Designing a minibinder against a Pseudomonas HigB toxin

The target, a HigB family toxin of a Pseudomonas type II toxin-antitoxin system: MRLIGREKLTPLQGKGDRAEKWLRGWVAEIISAHWKQPADVNEQFPNSSLKGDGVFHFPVESCGVAIQLMIAFPQGVALITDLISEDKHEH

The starting binder, 65 residues long: SELRAELERYRKEYGEEIKQAMAIAKRRPELRANVKRFLELLREKAKDDEVIEQLEEAIAELENQ

Folding the sequences together gives this model.
Amino acid sequence: MRLIGREKLTPLQGKGDRAEKWLRGWVAEIISAHWKQPADVNEQFPNSSLKGDGVFHFPVESCGVAIQLMIAFPQGVALITDLISEDKHEH
Amino acid sequence: SELRAELERYRKEYGEEIKQAMAIAKRRPELRANVKRFLELLREKAKDDEVIEQLEEAIAELENQ
Repeated sequence: MRLIGREKLTPLQGKGDRAEKWLRGWVAEIISAHWKQPADVNEQFPNSSLKGDGVFHFPVESCGVAIQLMIAFPQGVALITDLISEDKHEH
Repeated sequence: SELRAELERYRKEYGEEIKQAMAIAKRRPELRANVKRFLELLREKAKDDEVIEQLEEAIAELENQ
């Protein structure tokens, strides 16, 4: 797919080697993907969450942050819209 | 006719993506440049004159913000 907004990932570059490796893999998989429908995304990324209207959250490995991605499935274009701080349980 | 119904579906798919993208740019002004580029890629793929016009109007709206 065509991926827009990769510069929004810059704050994650200093979050550690594990997160940076995961991000490189995630970007490569998005660019190579031919997703036709929302279910295809969750099949490839089981931890992804559909938020409605083609918007997905992808938790970043060991980082406490998720990437928000909007996908135009018919056109094969994806837009990074935000980095979301994930809530933590206070156990 | 089936041809008209397919054209209406095609137009609807683009219309929904444009509407969603413009809503994002309104809520998150810092994303306006990225939304503009997103719409430009949709414009590159569009084949229907009405869809192209809608995309060009949306892109122009972002340029005026």

The site on the target is mostly a face of strands bearing the nonpolar side chains I4, M70, A72, V77 and L79. Around them lie polar target residues: R2, T81 and D82 in strands, E7 and K8 in a helix, and D53 and Q75 in loops. The binder meets this surface with its first two helices and the loop between them.

All structures here are models, and every stated effect on binding comes from calculation rather than experiment. Replacements are always in the binder, and each variant is made from and compared with the current lead, which is initially the starting design.

1. What does E30D, early in helix 2, do to the starting design? Prediction: The calculation strongly favors it, and the variant becomes the current lead. E30 only grazes target K8, whereas D30 forms a salt bridge and a backbone hydrogen bond with that lysine. Both side chains are negative, so the gain probably comes from geometry: aspartate is one carbon shorter and seems to hold its charge where the lysine can meet it.

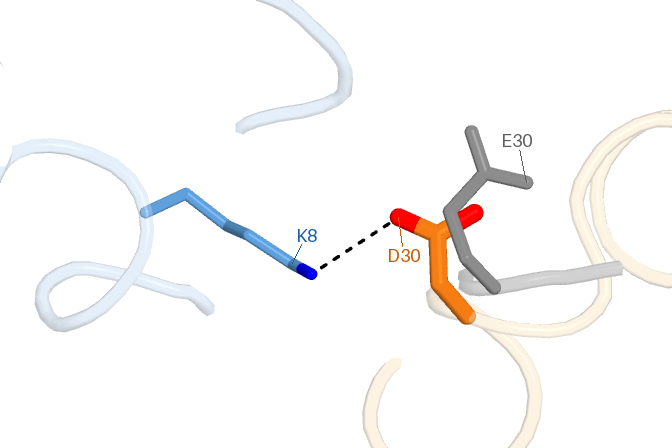
E30D beside target K8, with the old side chain in gray, the new one in orange and target residues in blue. These views use one predicted model apiece and draw its polar contacts as dashes; the text follows the consensus of the predictions, so the two can differ.

2. How does F38D+L41I, on neighboring turns of helix 2, fare? Prediction: Predicted affinity is far lower, and no reliable bound arrangement emerges. In the current lead, F38 rests on target I4, M70, A72, V77 and L79, and L41 on target R2, I4 and V77. Burying a carboxylate in this nonpolar patch should be costly, and isoleucine's branch near the backbone may also fit poorly, but the two effects cannot be separated here.

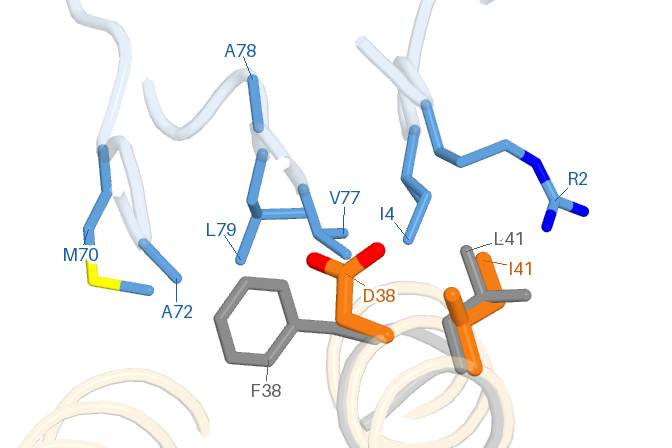
F38D+L41I laid onto the earlier design's pose, with target R2, I4, M70, A72, V77, A78 and L79.

3. What follows from L31F, which puts a ring near the start of helix 2? Prediction: It is disfavored by the calculation. F31 keeps the leucine's packing against target K8 and T81 and also reaches target I80. However, binder D30 loses its salt bridge to target K8, and binder R28 loses its hydrogen bond to the backbone of target T81. The ring seems to gain its extra contact by disturbing its polar neighbors.

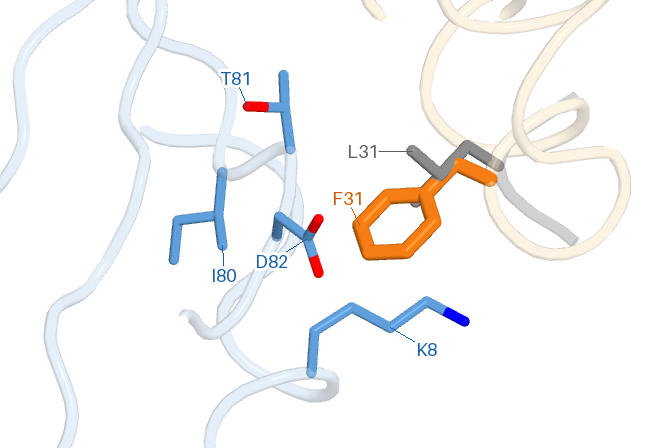
L31F with target K8, I80, T81 and D82.

4. How does the interface respond to N34D in helix 2? Prediction: Affinity is predicted to be lower. N34 packs against target I4 and hydrogen-bonds to target E7. Aspartate has nearly the same shape, but it lacks the amide's hydrogen-bond donor and sets a negative charge beside that glutamate, so repulsion is a likely cause. Binder R28 also loses its bond to the target T81 backbone, and binder F38 slips off target I4.

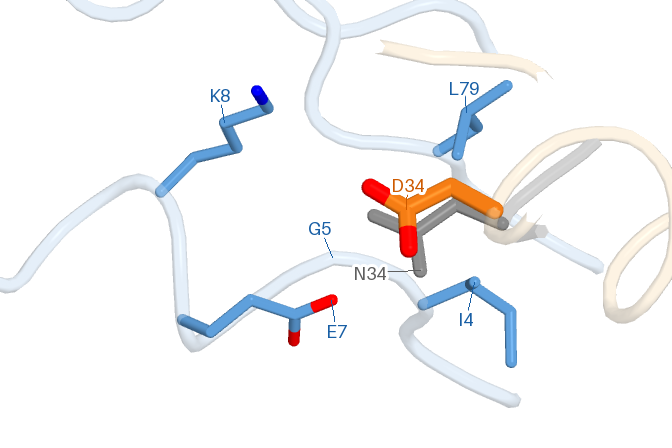
N34D with target I4, G5, E7, K8 and L79.

5. What is the effect of F38Y, which adds a hydroxyl to a ring in helix 2? Prediction: The calculation strongly disfavors it and cannot place the binder with confidence. With no trustworthy new contacts to read, the explanation rests on the phenylalanine's surroundings. Among nonpolar side chains such as target M70, V77 and L79, the hydroxyl may find neither room nor a hydrogen-bond partner.

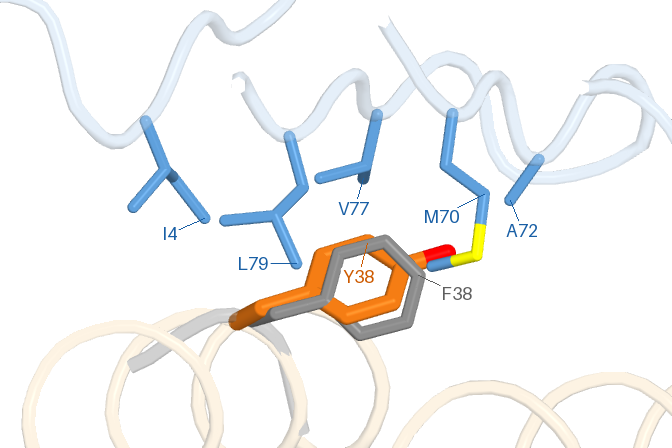
F38Y laid onto the earlier design's pose, with target I4, M70, A72, V77 and L79.

6. What happens with K45R, farther along helix 2? Prediction: Predicted affinity is about the same, and the current lead stays. K45 lies against target Q75. R45 keeps that contact, hydrogen-bonds to the same residue's backbone and touches target V77. It also brings its positive charge near target R2, while binder E44 loses its salt bridge to that arginine. The gains and losses plausibly cancel.

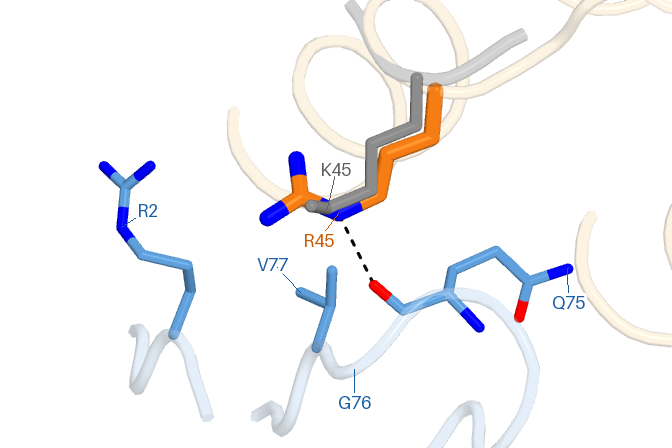
K45R with target R2, Q75, G76 and V77.

7. How does D30W compare with the current lead? Prediction: Predicted affinity falls a long way. Tryptophan only brushes target K8, giving up the aspartate's salt bridge and backbone hydrogen bond. Nearby, binder R28 gains packing against target D82 but loses its bond to the target T81 backbone. A large uncharged ring appears to be a poor substitute for a well-placed charge.

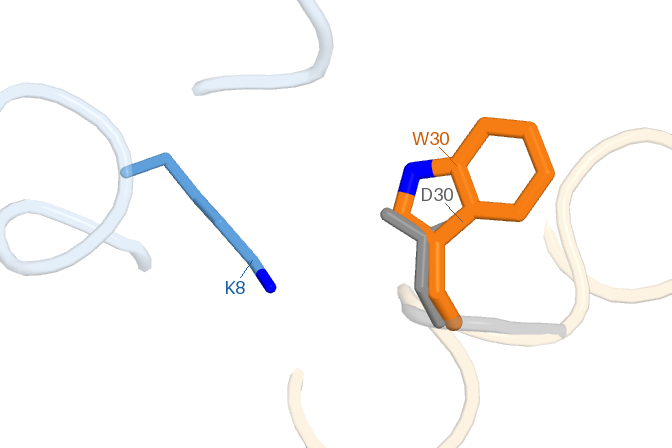
D30W beside target K8.

8. What does the calculation make of L42F in helix 2? Prediction: It is neither favored nor disfavored, and it is not carried forward. F42 retains the leucine's contacts with target Q75 and V77 and extends to target A72. Meanwhile binder F38 leaves target I4 and A72 and picks up target A78. The larger side chain seems to redistribute the packing without improving it.

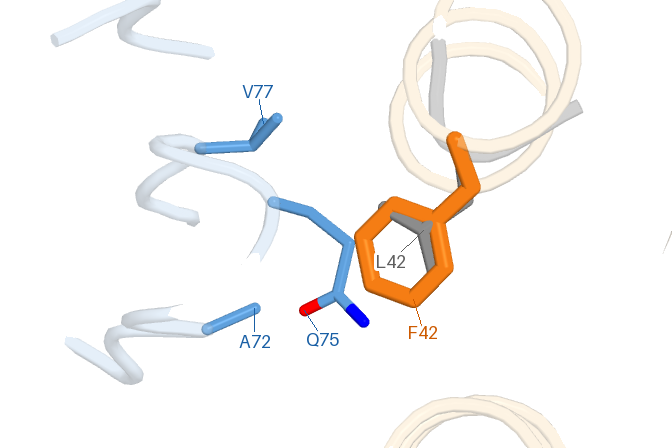
L42F with target A72, Q75 and V77.

9. What comes of F38S, a small polar side chain in the middle of helix 2? Prediction: It is heavily disfavored by the calculation, which finds no dependable binding pose. Serine is too short to cover the surface that phenylalanine spans from target I4 to M70 and A72. It would probably leave a gap at the center of the interface.

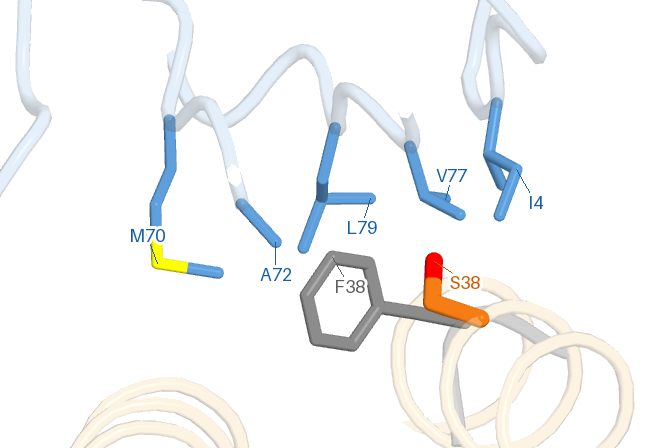
F38S laid onto the earlier design's pose, with target I4, M70, A72, V77 and L79.

10. How does R28Y+V35W, in the connecting loop and helix 2, turn out? Prediction: The pair has much lower predicted affinity. Y28 hydrogen-bonds to target Q68 and lies against target D82, but the arginine's salt bridge to D82 and its bond to the target T81 backbone are gone. V35 hardly reaches target L79, while W35 presses on target M70, L79 and T81. Lost charge pairing, crowding by tryptophan, or both could be responsible.

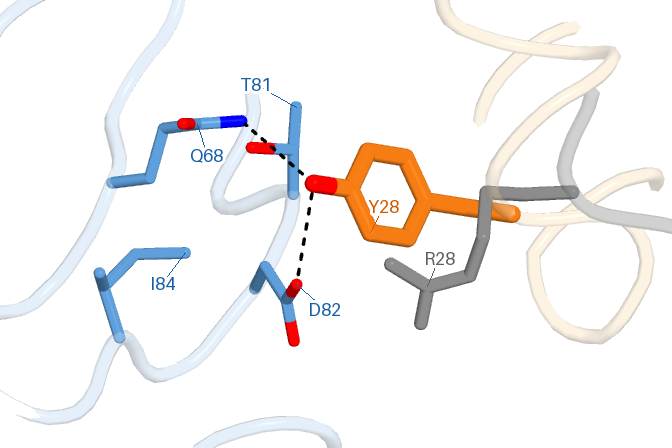
R28Y with target Q68, T81, D82 and I84.

11. What does L31M, an unbranched side chain in place of a branched one, do? Prediction: The calculation disfavors it by a wide margin. M31 contacts target V55 instead of the leucine's partners, target K8 and T81. Binder E13 also leaves target P74, and binder F38 leaves target I4. Such scattered changes suggest that the binder has shifted. Together with L31F, this implies that leucine's shape matters as well as its nonpolar character.

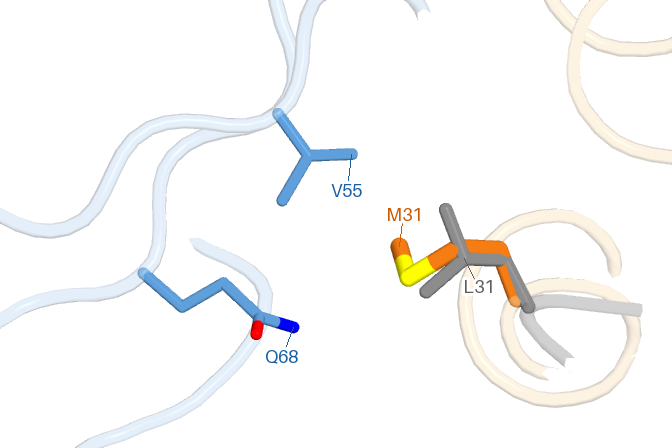
L31M with target V55 and Q68, the old binder laid onto the new pose.

12. How does E17Q, in helix 1, change the picture? Prediction: It is favored by the calculation and joins D30 in the current lead. Q17 still packs against target A72 and now hydrogen-bonds to target Q75 and the backbone of target F73, although binder E13 loses its packing on target P74. Unlike a carboxylate, an amide can donate hydrogen bonds as well as accept them, which probably suits this target loop.

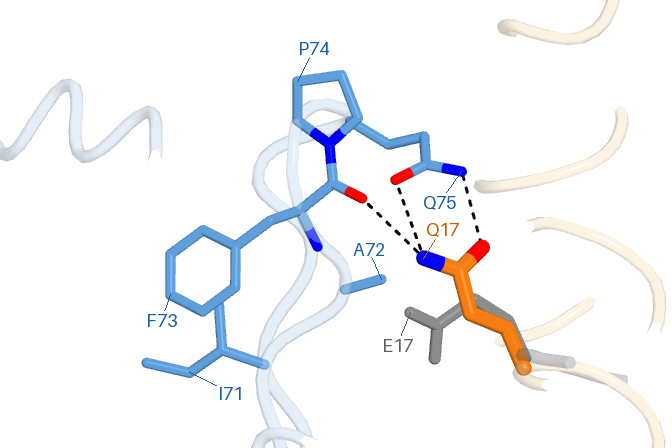
E17Q with target I71, A72, F73, P74 and Q75.

13. What is the result of F38L+K45R, both in helix 2? Prediction: Predicted affinity is far lower. L38 still touches target I4, V77 and L79 but no longer reaches target M70 or A72. R45 again bonds to the target Q75 backbone and approaches the like charge of target R2, and it lacks the contact with target V77 that K45 now makes. K45R alone changes little in variant 6, so the smaller side chain at 38 is the likelier cause, though F38L is not tested alone.

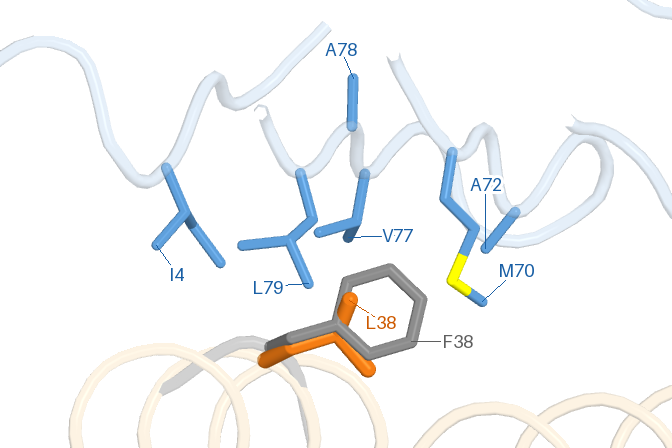
F38L with target I4, M70, A72, V77, A78 and L79.

14. What does Q20L do in helix 1? Prediction: The calculation disfavors it. Leucine preserves the packing against target D53 and M70 but cannot make the glutamine's hydrogen bond to the D53 backbone. One turn away, binder Q17 also loses its hydrogen bonds to target F73 and Q75. The amide at 20 may therefore help position this whole stretch of helix.

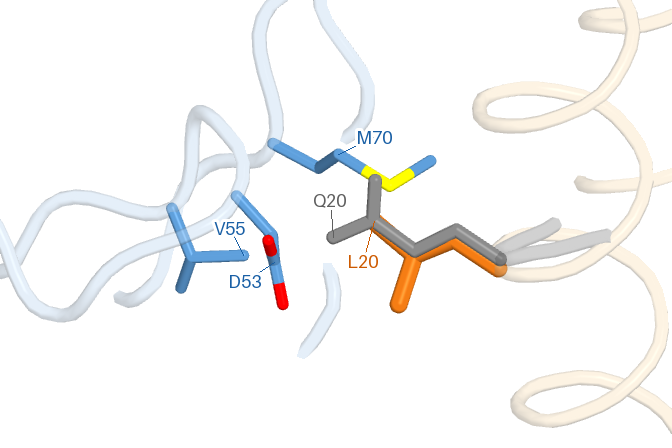
Q20L with target D53, V55 and M70.

15. How does D30E fare with Q17 in place? Prediction: Predicted affinity is lower. The restored glutamate again makes only glancing contact with target K8, and the salt bridge disappears. This agrees with variant 1 and suggests that negative charge helps here only at the right side-chain length.

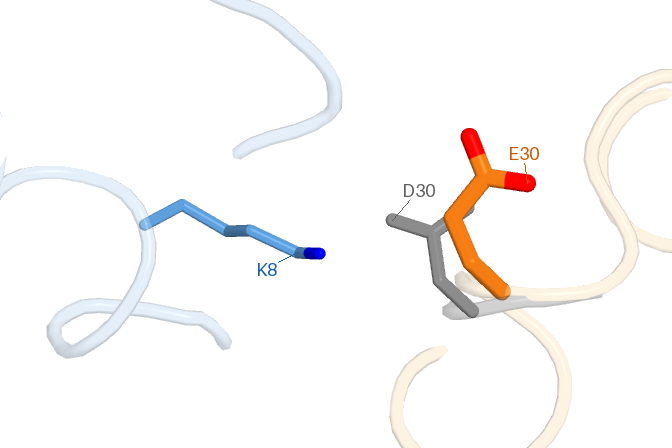
D30E beside target K8.

16. What about D30T, a short polar side chain at the same position? Prediction: The variant is disfavored by the calculation. Threonine is close to aspartate in size, but it carries no charge and scarcely meets target K8. Read alongside glutamate and tryptophan, it suggests that position 30 needs short reach and negative charge together.

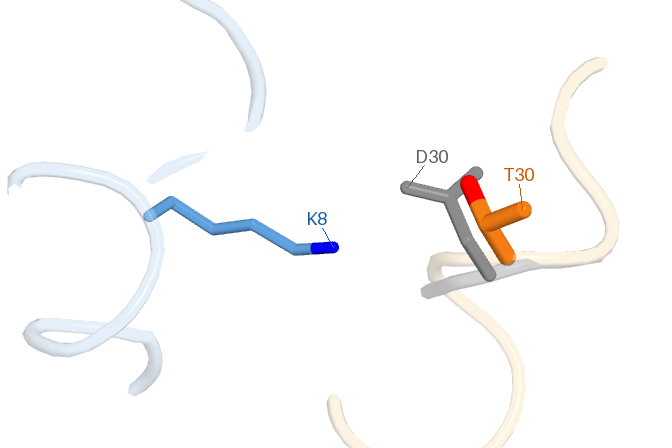
D30T beside target K8.

17. What happens when F38N places an amide in the middle of helix 2? Prediction: Predicted affinity drops steeply, and the binder's placement becomes uncertain. Asparagine is smaller than phenylalanine, and the nonpolar target side chains around it offer no hydrogen-bond partners. As with serine and tyrosine, the position appears to need a side chain that fills the space without burying a polar group.

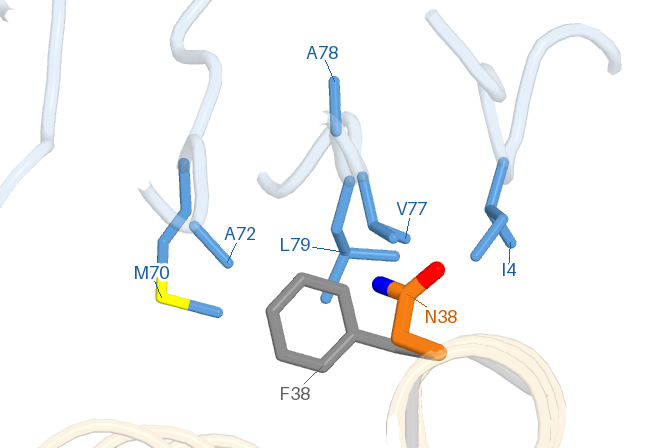
F38N laid onto the earlier design's pose, with target I4, M70, A72, V77, A78 and L79.

18. How does E13I+E16H, in helix 1, compare? Prediction: Predicted affinity is higher, and both replacements enter the current lead. E16 has no consistent contact with the target, whereas H16 hydrogen-bonds to target D53, against which binder Q20 no longer packs. Position 13 stays peripheral, trading a faint touch on target P74 for faint ones on target F73 and Q75. The new bond and the removal of negative charge near target D53 are plausible reasons, but neither replacement can be credited alone.

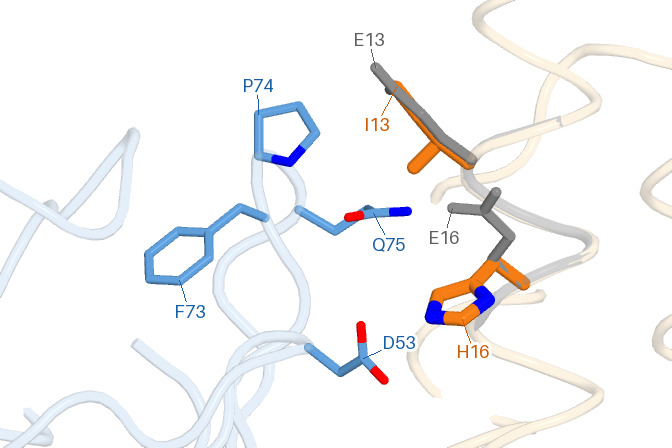
E13I+E16H with target D53, F73, P74 and Q75.

19. What is the effect of Y14F, which removes a hydroxyl in helix 1? Prediction: The calculation shows essentially no change, so the current lead keeps Y14. Either ring packs against target Q75, which suggests that the hydroxyl contributes little here.

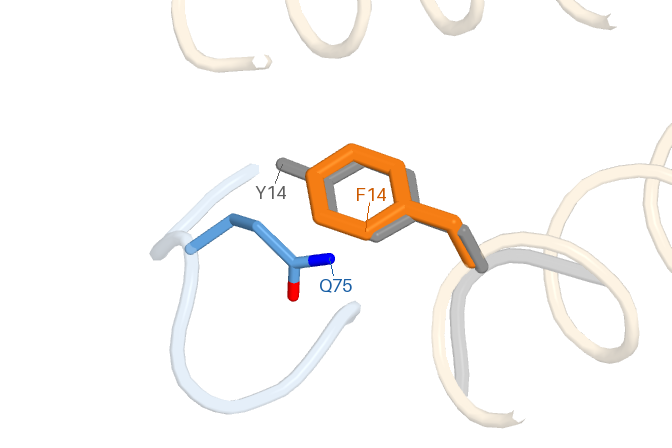
Y14F beside target Q75.

The best design overall is the one from variant 18, carrying E13I+E16H+E17Q+E30D. Its interface is modelled with confidence, and its predicted affinity is far higher than that of the starting design.

Its sequence: SELRAELERYRKIYGHQIKQAMAIAKRRPDLRANVKRFLELLREKAKDDEVIEQLEEAIAELENQ

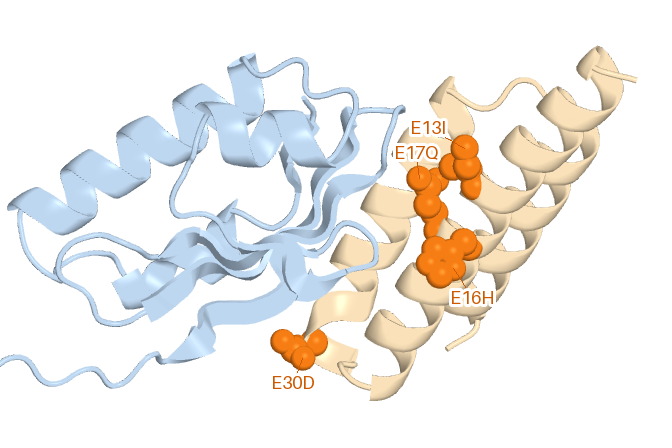
The final complex, with the target in pale blue, the binder in pale orange and the side chains that differ from the start as orange spheres.

For this target, the predictions favor a nonpolar center surrounded by precisely placed polar groups. Binder F38 covers target I4, M70, A72, V77 and L79, and every variant that replaces it is strongly disfavored. Binder L41 and L42 pack alongside it, and leucine is preferred at binder position 31, against target K8 and T81.

At the rim, the predictions favor a short acid at binder position 30 for target K8, and neutral amides at 34 for target E7, at 17 for target F73 and Q75, and at 20 for the target D53 backbone. The best design also keeps binder R28 paired with target D82 and bonds binder H16 to target D53, though neither position is tested alone. Binder positions 14, 42 and 45 tolerate the conservative replacements tried, without predicted gain.

The predictions argue against smaller or polar side chains at binder position 38, negative charge next to target E7, and added bulk or nonpolar contact that comes at the expense of the rim's salt bridges and hydrogen bonds.